# Mutations in a minibinder designed against an Ectothiorhodospira haloalkaliphila integrase

Target integrase sequence: MNPLYPDFRDHPEGPLDPDVFGPLTSLGEARRRCQQVAQRREVLGQQMRQLCRLWRSQFRQPPVWLSIHGQAPGASLRWRRRAAHPVAQTYLELTGEAGQALLRSLSPAVVQVMLDFDRRAAHLSLHFNLASYELRRLRAYRQHLEALSAWAEKPSCGG

Starting minibinder sequence: MTPTEREIAALEAQLDILQDQLDEADAILLGGGDPKKWQARIDDLDDQFAAVHDRLQAAIAKL

Computed backbone of the complex, before any changes:
Amino acid sequence: MNPLYPDFRDHPEGPLDPDVFGPLTSLGEARRRCQQVAQRREVLGQQMRQLCRLWRSQFRQPPVWLSIHGQAPGASLRWRRRAAHPVAQTYLELTGEAGQALLRSLSPAVVQVMLDFDRRAAHLSLHFNLASYELRRLRAYRQHLEALSAWAEKPSCGG
Amino acid sequence: MTPTEREIAALEAQLDILQDQLDEADAILLGGGDPKKWQARIDDLDDQFAAVHDRLQAAIAKL
Repeated sequence: MNPLYPDFRDHPEGPLDPDVFGPLTSLGEARRRCQQVAQRREVLGQQMRQLCRLWRSQFRQPPVWLSIHGQAPGASLRWRRRAAHPVAQTYLELTGEAGQALLRSLSPAVVQVMLDFDRRAAHLSLHFNLASYELRRLRAYRQHLEALSAWAEKPSCGG
Repeated sequence: MTPTEREIAALEAQLDILQDQLDEADAILLGGGDPKKWQARIDDLDDQFAAVHDRLQAAIAKL
């Protein structure tokens, strides 16, 4: 037994499980998890693009559209409108004053569809951003393990 | 086919092209492309889409 180091296999597993996707202690596990999260992020991105396309193809009213707005390392779906004047904000939040004014101007049927799309957009944006931040952290962790592995394999000769 | 109907069909075709261009730019941005470049491209394409969409609605109103 190495008396100066805790045995990682004996660490407590309390009600806060830090890794719901399984162990992450080897370089192979870290690489596999990066691939899994990257693939999930890709699928979420495809769904975000599909939602934007679906809205634009179905509705001629109101004059607003879902658009992808980058927020590194991720992105969000946001409602975008044509700028009415040079300083007008092109993005709007449905919960904000401009968004509420727009909703009051629309028929109840259109409002219901728009709120459904907004809920779906918010849900996709949440998960895409979670996957994006997780992927950034996983890649940094994998790179760390790669650096440790490379150091351990360095030749001991000076030259 | 009337001139207005011809105009509507042309505007719809333009919107289809803009949708494909938006989807391409969106895919690049989401895939890690330069955010300054690709956000600017998306913003420009959104403005073009809005302009063509306005023209389409005006043409439909003539029917």

All structures and binding outcomes described here were computed rather than measured.

## Variant 1: D46L

D46, on the binder's second helix, formed salt bridges with target R56 and R80 and a hydrogen bond with S67. Replacing it with leucine was predicted to be beneficial, and this variant became the baseline. L46 only grazed these residues and W65, but binder Q19 gained a hydrogen bond to target R56, and binder D47 one to the target's A83 backbone. These neighboring adjustments may have outweighed the lost salt bridges.

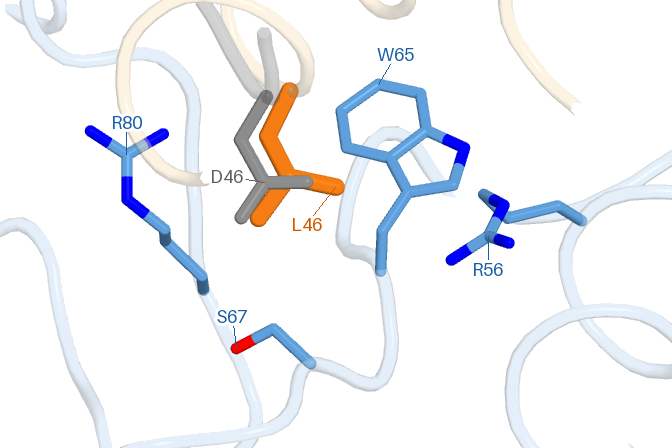
D46L beside target R56, W65, S67 and R80, with the old side chain gray, the new one orange and target residues blue. These views use one predicted model apiece and draw its polar contacts as dashes; only those that persist from model to model count as bonds in the text.

## Variant 2: L22Y + L29A + I60K

On the binder's first helix, L22 rested against target R56 and L29 skimmed I68 and G70, while I60, on the second, had no stable contact. The combination was computed to be strongly unfavorable. No reliable bound arrangement emerged, so the cause was unclear, though tyrosine may have been too bulky beside R56.

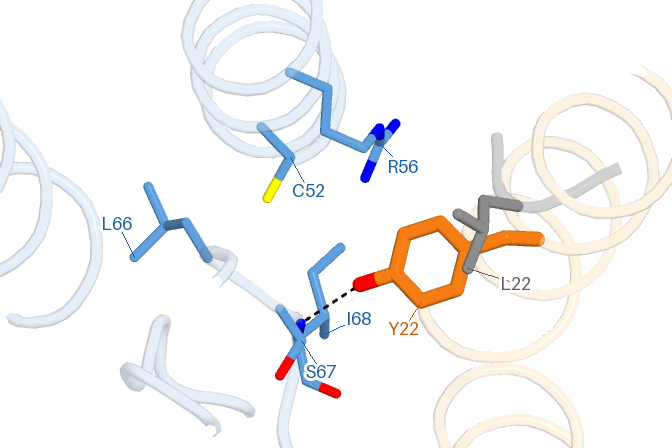
L22Y with target C52, R56, L66, S67 and I68.

## Variant 3: L30A + L46R + I60K

Binder L30 lay against target G45, R49, I68 and F128, with a backbone hydrogen bond to R41; L46 made only glancing contacts and I60 no lasting ones. These mutations were expected to hurt greatly. Again the complex could not be modelled with confidence. Alanine would give up nonpolar packing, and arginine would approach the positive target R56 and R80, but a role for I60K, common to this variant and the previous one, could not be excluded.

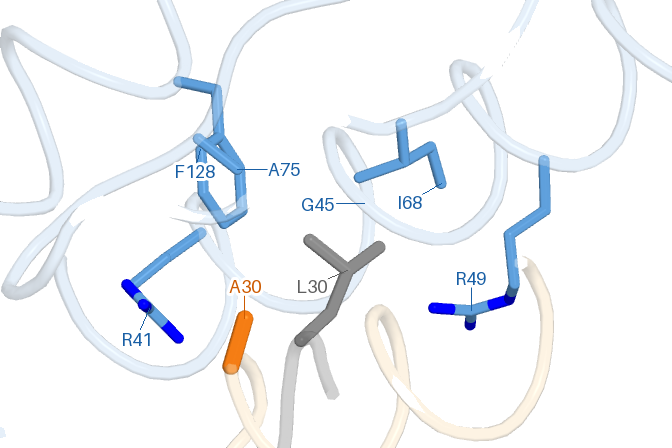
L30A with target R41, G45, R49, I68, A75 and F128.

## Variant 4: I60W

Binder I60, near the C-terminus, had no consistent partner on the target. Tryptophan there was predicted to be neutral and was not retained. It reached target F59, but this peripheral contact apparently added little.

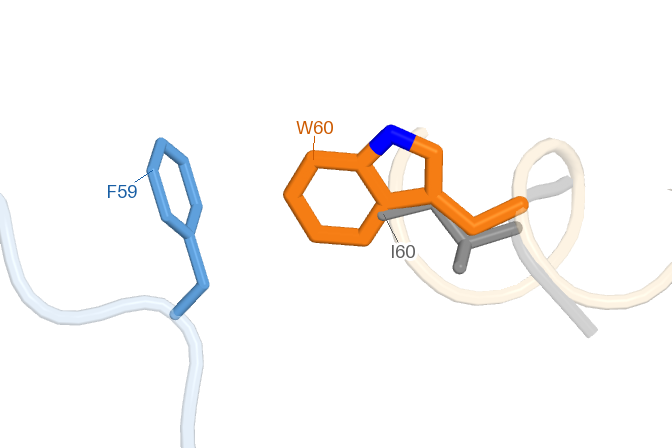
I60W with target F59.

## Variant 5: Q19N + D26A + L46E

Binder Q19 packed and hydrogen-bonded with target R53 and R56, D26 lay against R49 and I68, and L46 brushed R56, W65, S67 and R80. The three mutations were computed to be favorable and formed the new baseline.

N19 kept a hydrogen bond to R56, and A26 still touched R49. E46 packed and hydrogen-bonded with W65 and S67 and made a salt bridge with R80, while binder D43 lost its own salt bridge to that arginine. Glutamate, longer than the original aspartate, plausibly placed its charge better against the target's strand residues, although its contribution was not isolated.

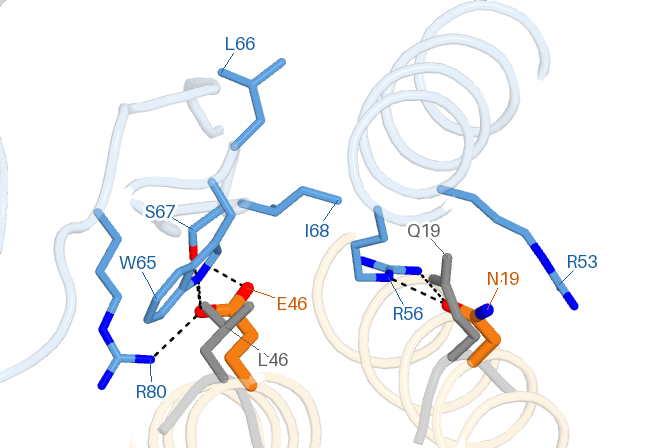
L46E and Q19N with target R53, R56, W65, L66, S67, I68 and R80.

## Variant 6: A26S

Binder A26 sat against target R49. Serine was expected neither to help nor to hurt, so alanine stayed. S26 made the same contact, and its hydroxyl found no hydrogen-bonding partner on the target, suggesting that either small residue sufficed.

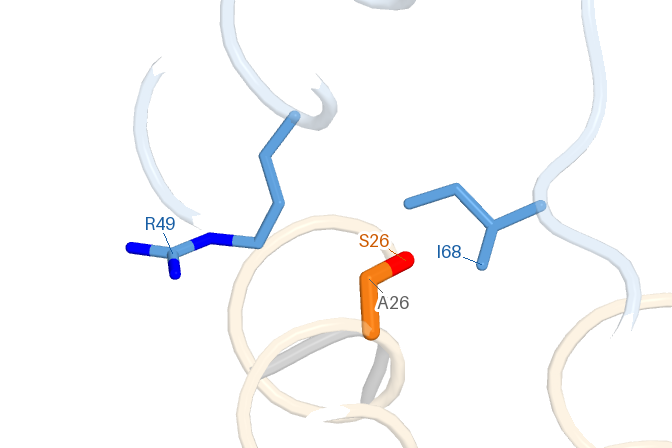
A26S with target R49 and I68.

## Variant 7: A26Y + E46L + D54P

Binder A26 touched target R49, E46 engaged W65, S67 and R80, and D54 paired with R82. The variant was predicted to be deleterious. Y26 extended to target S67 and I68, but L46 offered only packing against W65 and R80, and P54 had no persistent contact. Losing these two salt bridges and placing proline in a helix probably cost more than tyrosine returned.

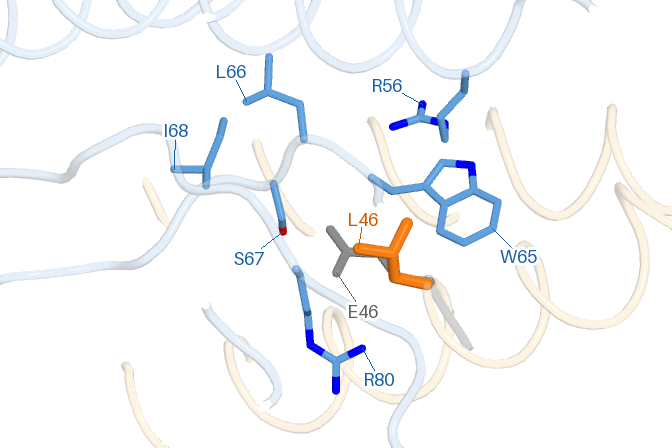
E46L with target R56, W65, L66, S67, I68 and R80.

## Variant 8: A27V + E46M + F49V

Binder A27 adjoined target R49, E46 made polar contacts with W65, S67 and R80, and F49 leaned on R56. Together the mutations were expected to hurt substantially. V27 still met R49, M46 lay against W65 and R80 without polar bonds, and V49 scarcely reached R56 or W65. Removing both the carboxylate and the aromatic ring may have been responsible, compounded by valine's low helix propensity.

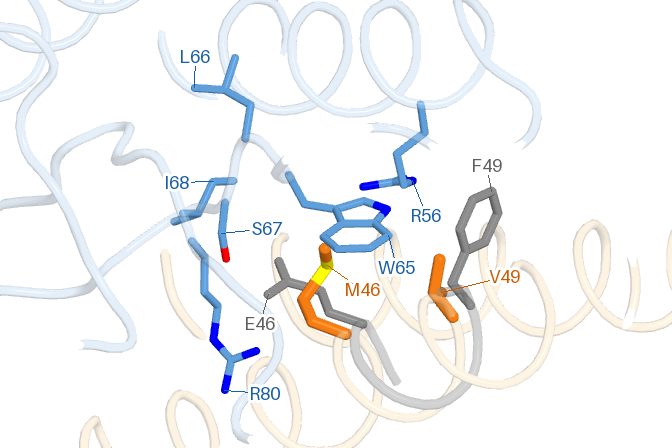
E46M and F49V with target R56, W65, L66, S67, I68 and R80.

## Variant 9: E46F + D47Q + H53S

Binder E46 and D47 both formed salt bridges with target R80, and H53 packed against F59 and hydrogen-bonded to its backbone. This set was computed to be highly unfavorable. F46 covered W65, S67 and R80, Q47 retained only faint contacts, and S53 hydrogen-bonded to target R60 and Q61. Binder D43 regained its salt bridge with R80, but this apparently could not replace the two acids removed.

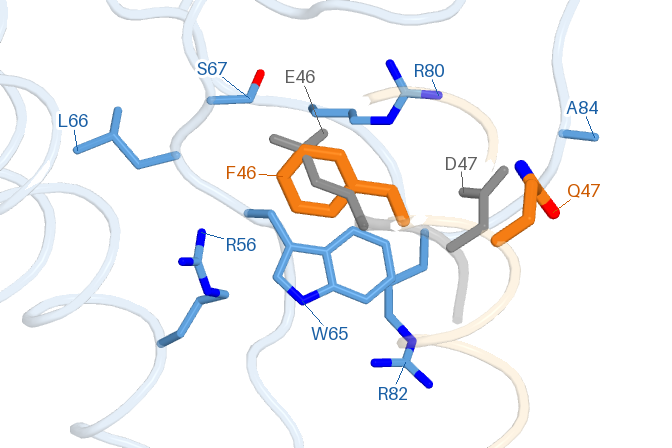
E46F and D47Q with target R56, W65, L66, S67, R80, R82 and A84.

## Variant 10: N19S + A27D + L29M

Binder N19 hydrogen-bonded to target R56, A27 touched R49, and L29 lightly contacted I68 and G70. The prediction for this variant was deleterious. S19 preserved the hydrogen bond, D27 added a salt bridge with R49, and M29 settled against G70. However, binder L30 lost contact with target R49, and binder E46 with target W65. The contacts offered no clear explanation, but an added salt bridge evidently did not ensure improvement.

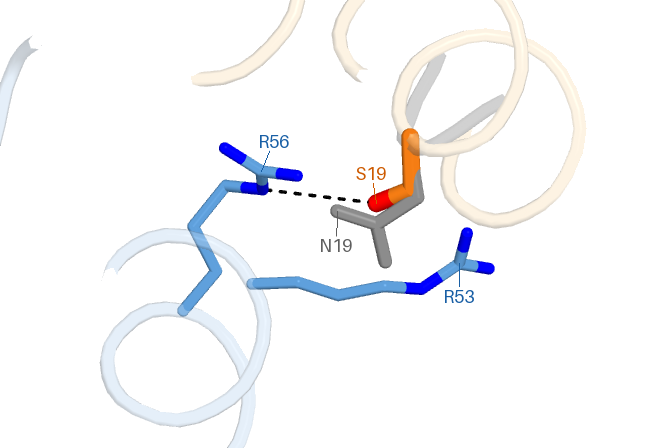
N19S with target R53 and R56.

## Variant 11: D43N + A50E + H53N

On the binder's second helix, D43 made a backbone hydrogen bond with target R80, A50 touched W65, and H53 contacted F59. The combination was expected to help and was carried forward as the baseline.

E50 hydrogen-bonded to target W65 and the A83 backbone, packed against both, and formed a salt bridge with R82. N43 rested on R80, and N53 bonded to the R60 backbone, while binder E46 lost its hold on W65. Glutamate at position 50 seemed well matched to a tryptophan and an arginine lying close together, though the gain could be assigned only to the three mutations jointly.

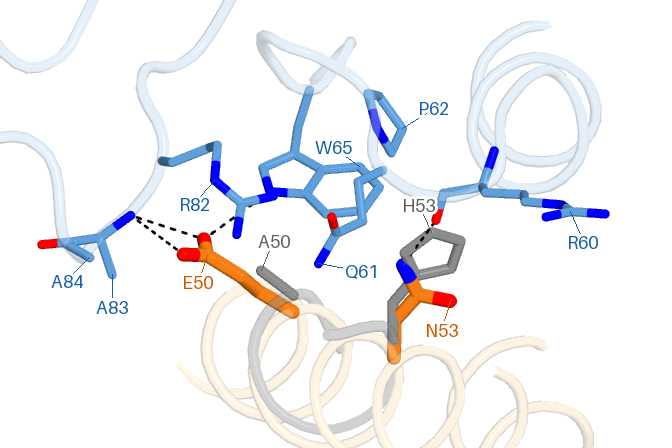
A50E and H53N with target R60, Q61, P62, W65, R82, A83 and A84.

## Variant 12: A26Q + L30V + Q57F

Binder A26 touched target R49, L30 occupied the patch around G45, I68 and F128, and Q57 lay along R60 and Q61. These mutations were predicted to be severely deleterious. The binder adopted a different pose, in which Q26 and V30 had no stable contacts and F57 met target M48, R49, C52 and I68. A shortened side chain at position 30 and a new aromatic group may together have encouraged this rearrangement.

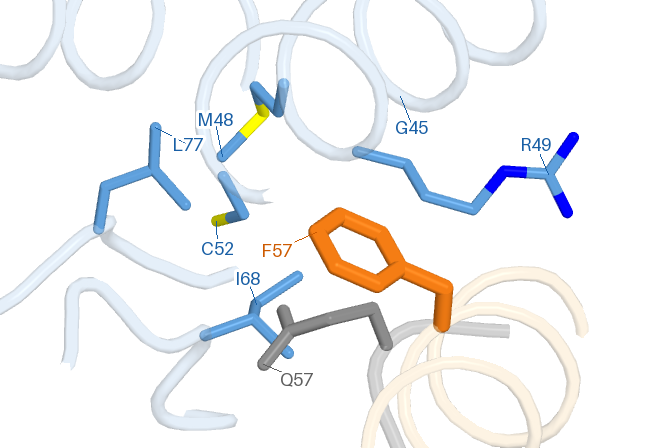
Q57F, with the old binder superimposed on the new pose, beside target G45, M48, R49, C52, I68 and L77.

## Variant 13: Q57P

Binder Q57 contacted the target loop at R60 and Q61. Proline was computed to make no appreciable difference, and glutamine was kept. P57 still touched Q61, and its position late in the helix may have limited the effect of any backbone distortion.

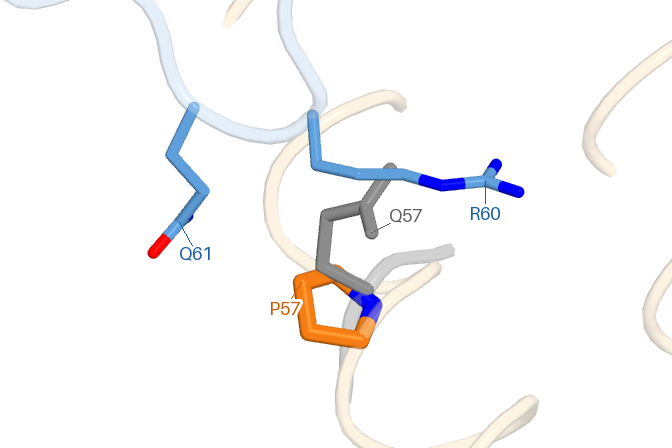
Q57P with target R60 and Q61.

## Variant 14: L22E + D23Q + E50Q

Binder L22 packed against target R56, D23 paired with R49, and E50 engaged W65, R82 and A83. The variant was expected to hurt considerably. The pose shifted, leaving E22 in marginal contact with target I68 and R80, and both glutamines without steady partners. Neutralizing an acid on each helix while charging a nonpolar contact probably destabilized the original placement.

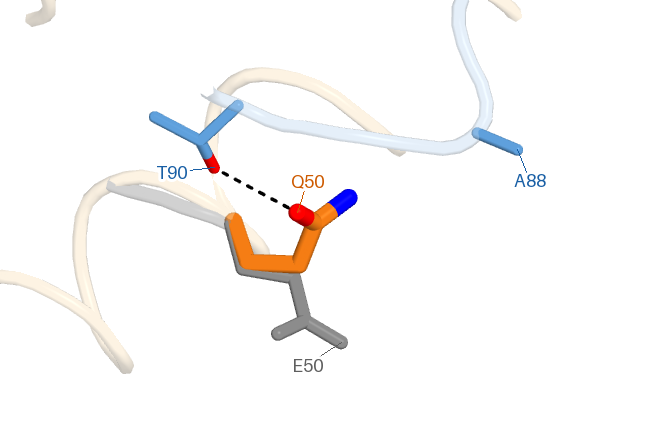
E50Q, with the old binder overlaid on the new pose, beside target A88 and T90.

## Variant 15: L22I

Binder L22 rested on target R56. Its isomer isoleucine was predicted to be neutral, leaving the baseline unchanged. I22 preserved the contact, suggesting that either medium-sized aliphatic residue could cover the arginine's hydrocarbon portion.

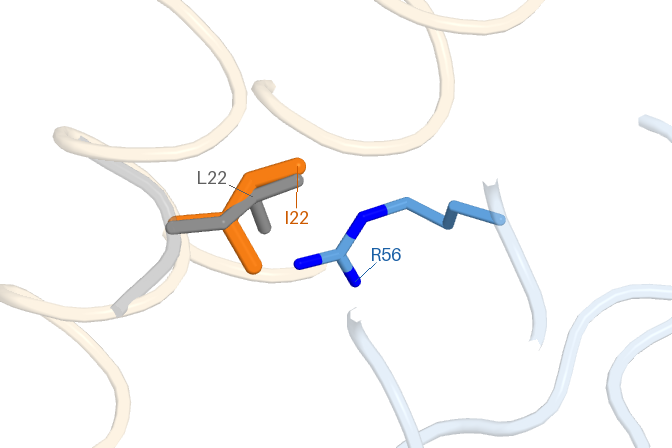
L22I with target R56.

## Variant 16: N19Q + N43D + N53H

Binder N19 contacted target R53 and R56, N43 touched R80, and N53 hydrogen-bonded to the R60 backbone. Restoring all three starting residues was computed to be markedly unfavorable.

Q19 hardly reached either arginine, while H53 kept the backbone bond and added contacts with target Q61 and W65. D43 formed a salt bridge with R80 as binder E46 switched from R80 to R56, and the binder's D20 and L22 lost their contacts with target R53 and R56, respectively. Because E50 remained, at least one asparagine appeared to matter in this background, perhaps by keeping neighboring contacts aligned.

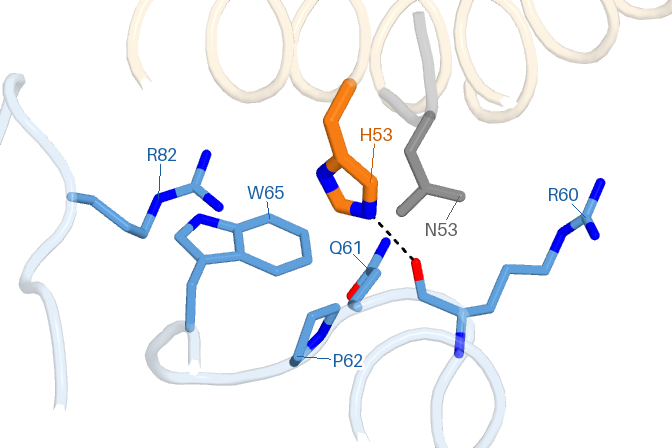
N53H with target R60, Q61, P62, W65 and R82.

## The final design and the target's preferences

The best design was variant 11, carrying Q19N + D26A + D43N + D46E + A50E + H53N. Its interface was modelled with confidence, and its predicted binding was far more favorable than that of the starting design.

Final minibinder sequence: MTPTEREIAALEAQLDILNDQLDEAAAILLGGGDPKKWQARINDLEDQFEAVNDRLQAAIAKL

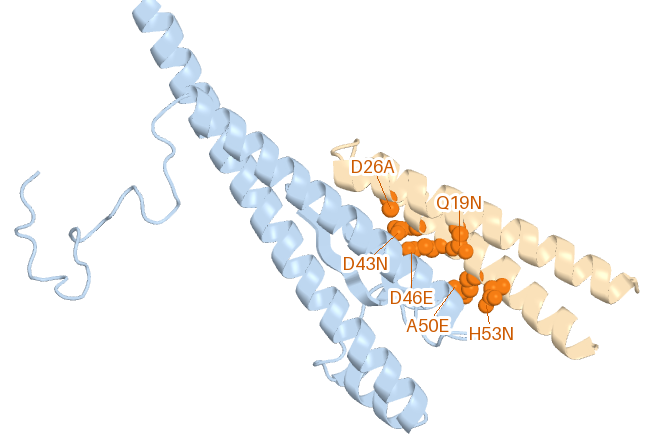
The final complex, with the target pale blue, the binder pale orange and side chains that differ from the start shown as orange spheres.

On this arginine-rich surface, the predictions favored acids at particular binder positions: D20 facing target R53, D23 facing R49, E46 and D47 facing R80, and E50 and D54 facing R82. The two glutamates also supplied hydrogen bonds, to target S67 and W65. Additional charge was not reliably useful, since variants introducing acids at binder positions 22, 27 or 43 all fared worse.

The favored nonpolar contacts were binder L30 against target G45, I68 and F128, binder F49 against R56 and W65, and leucine or isoleucine at position 22 against R56. Small residues suited binder positions 26 and 27 beside target R49, and asparagine was preferred at 19, 43 and 53 as a set. Binder Q39, never mutated, hydrogen-bonded to the target backbone at I68 and G70, while positions 57 and 60 tolerated proline and tryptophan without benefit.

The predictions argued against shrinking binder L30 or F49, neutralizing the acids that paired with arginines, or replacing E46 with a hydrophobic residue, even though leucine there had surpassed the original aspartate. Most of these preferences rested on combined mutations, so the contribution of each position remained an inference.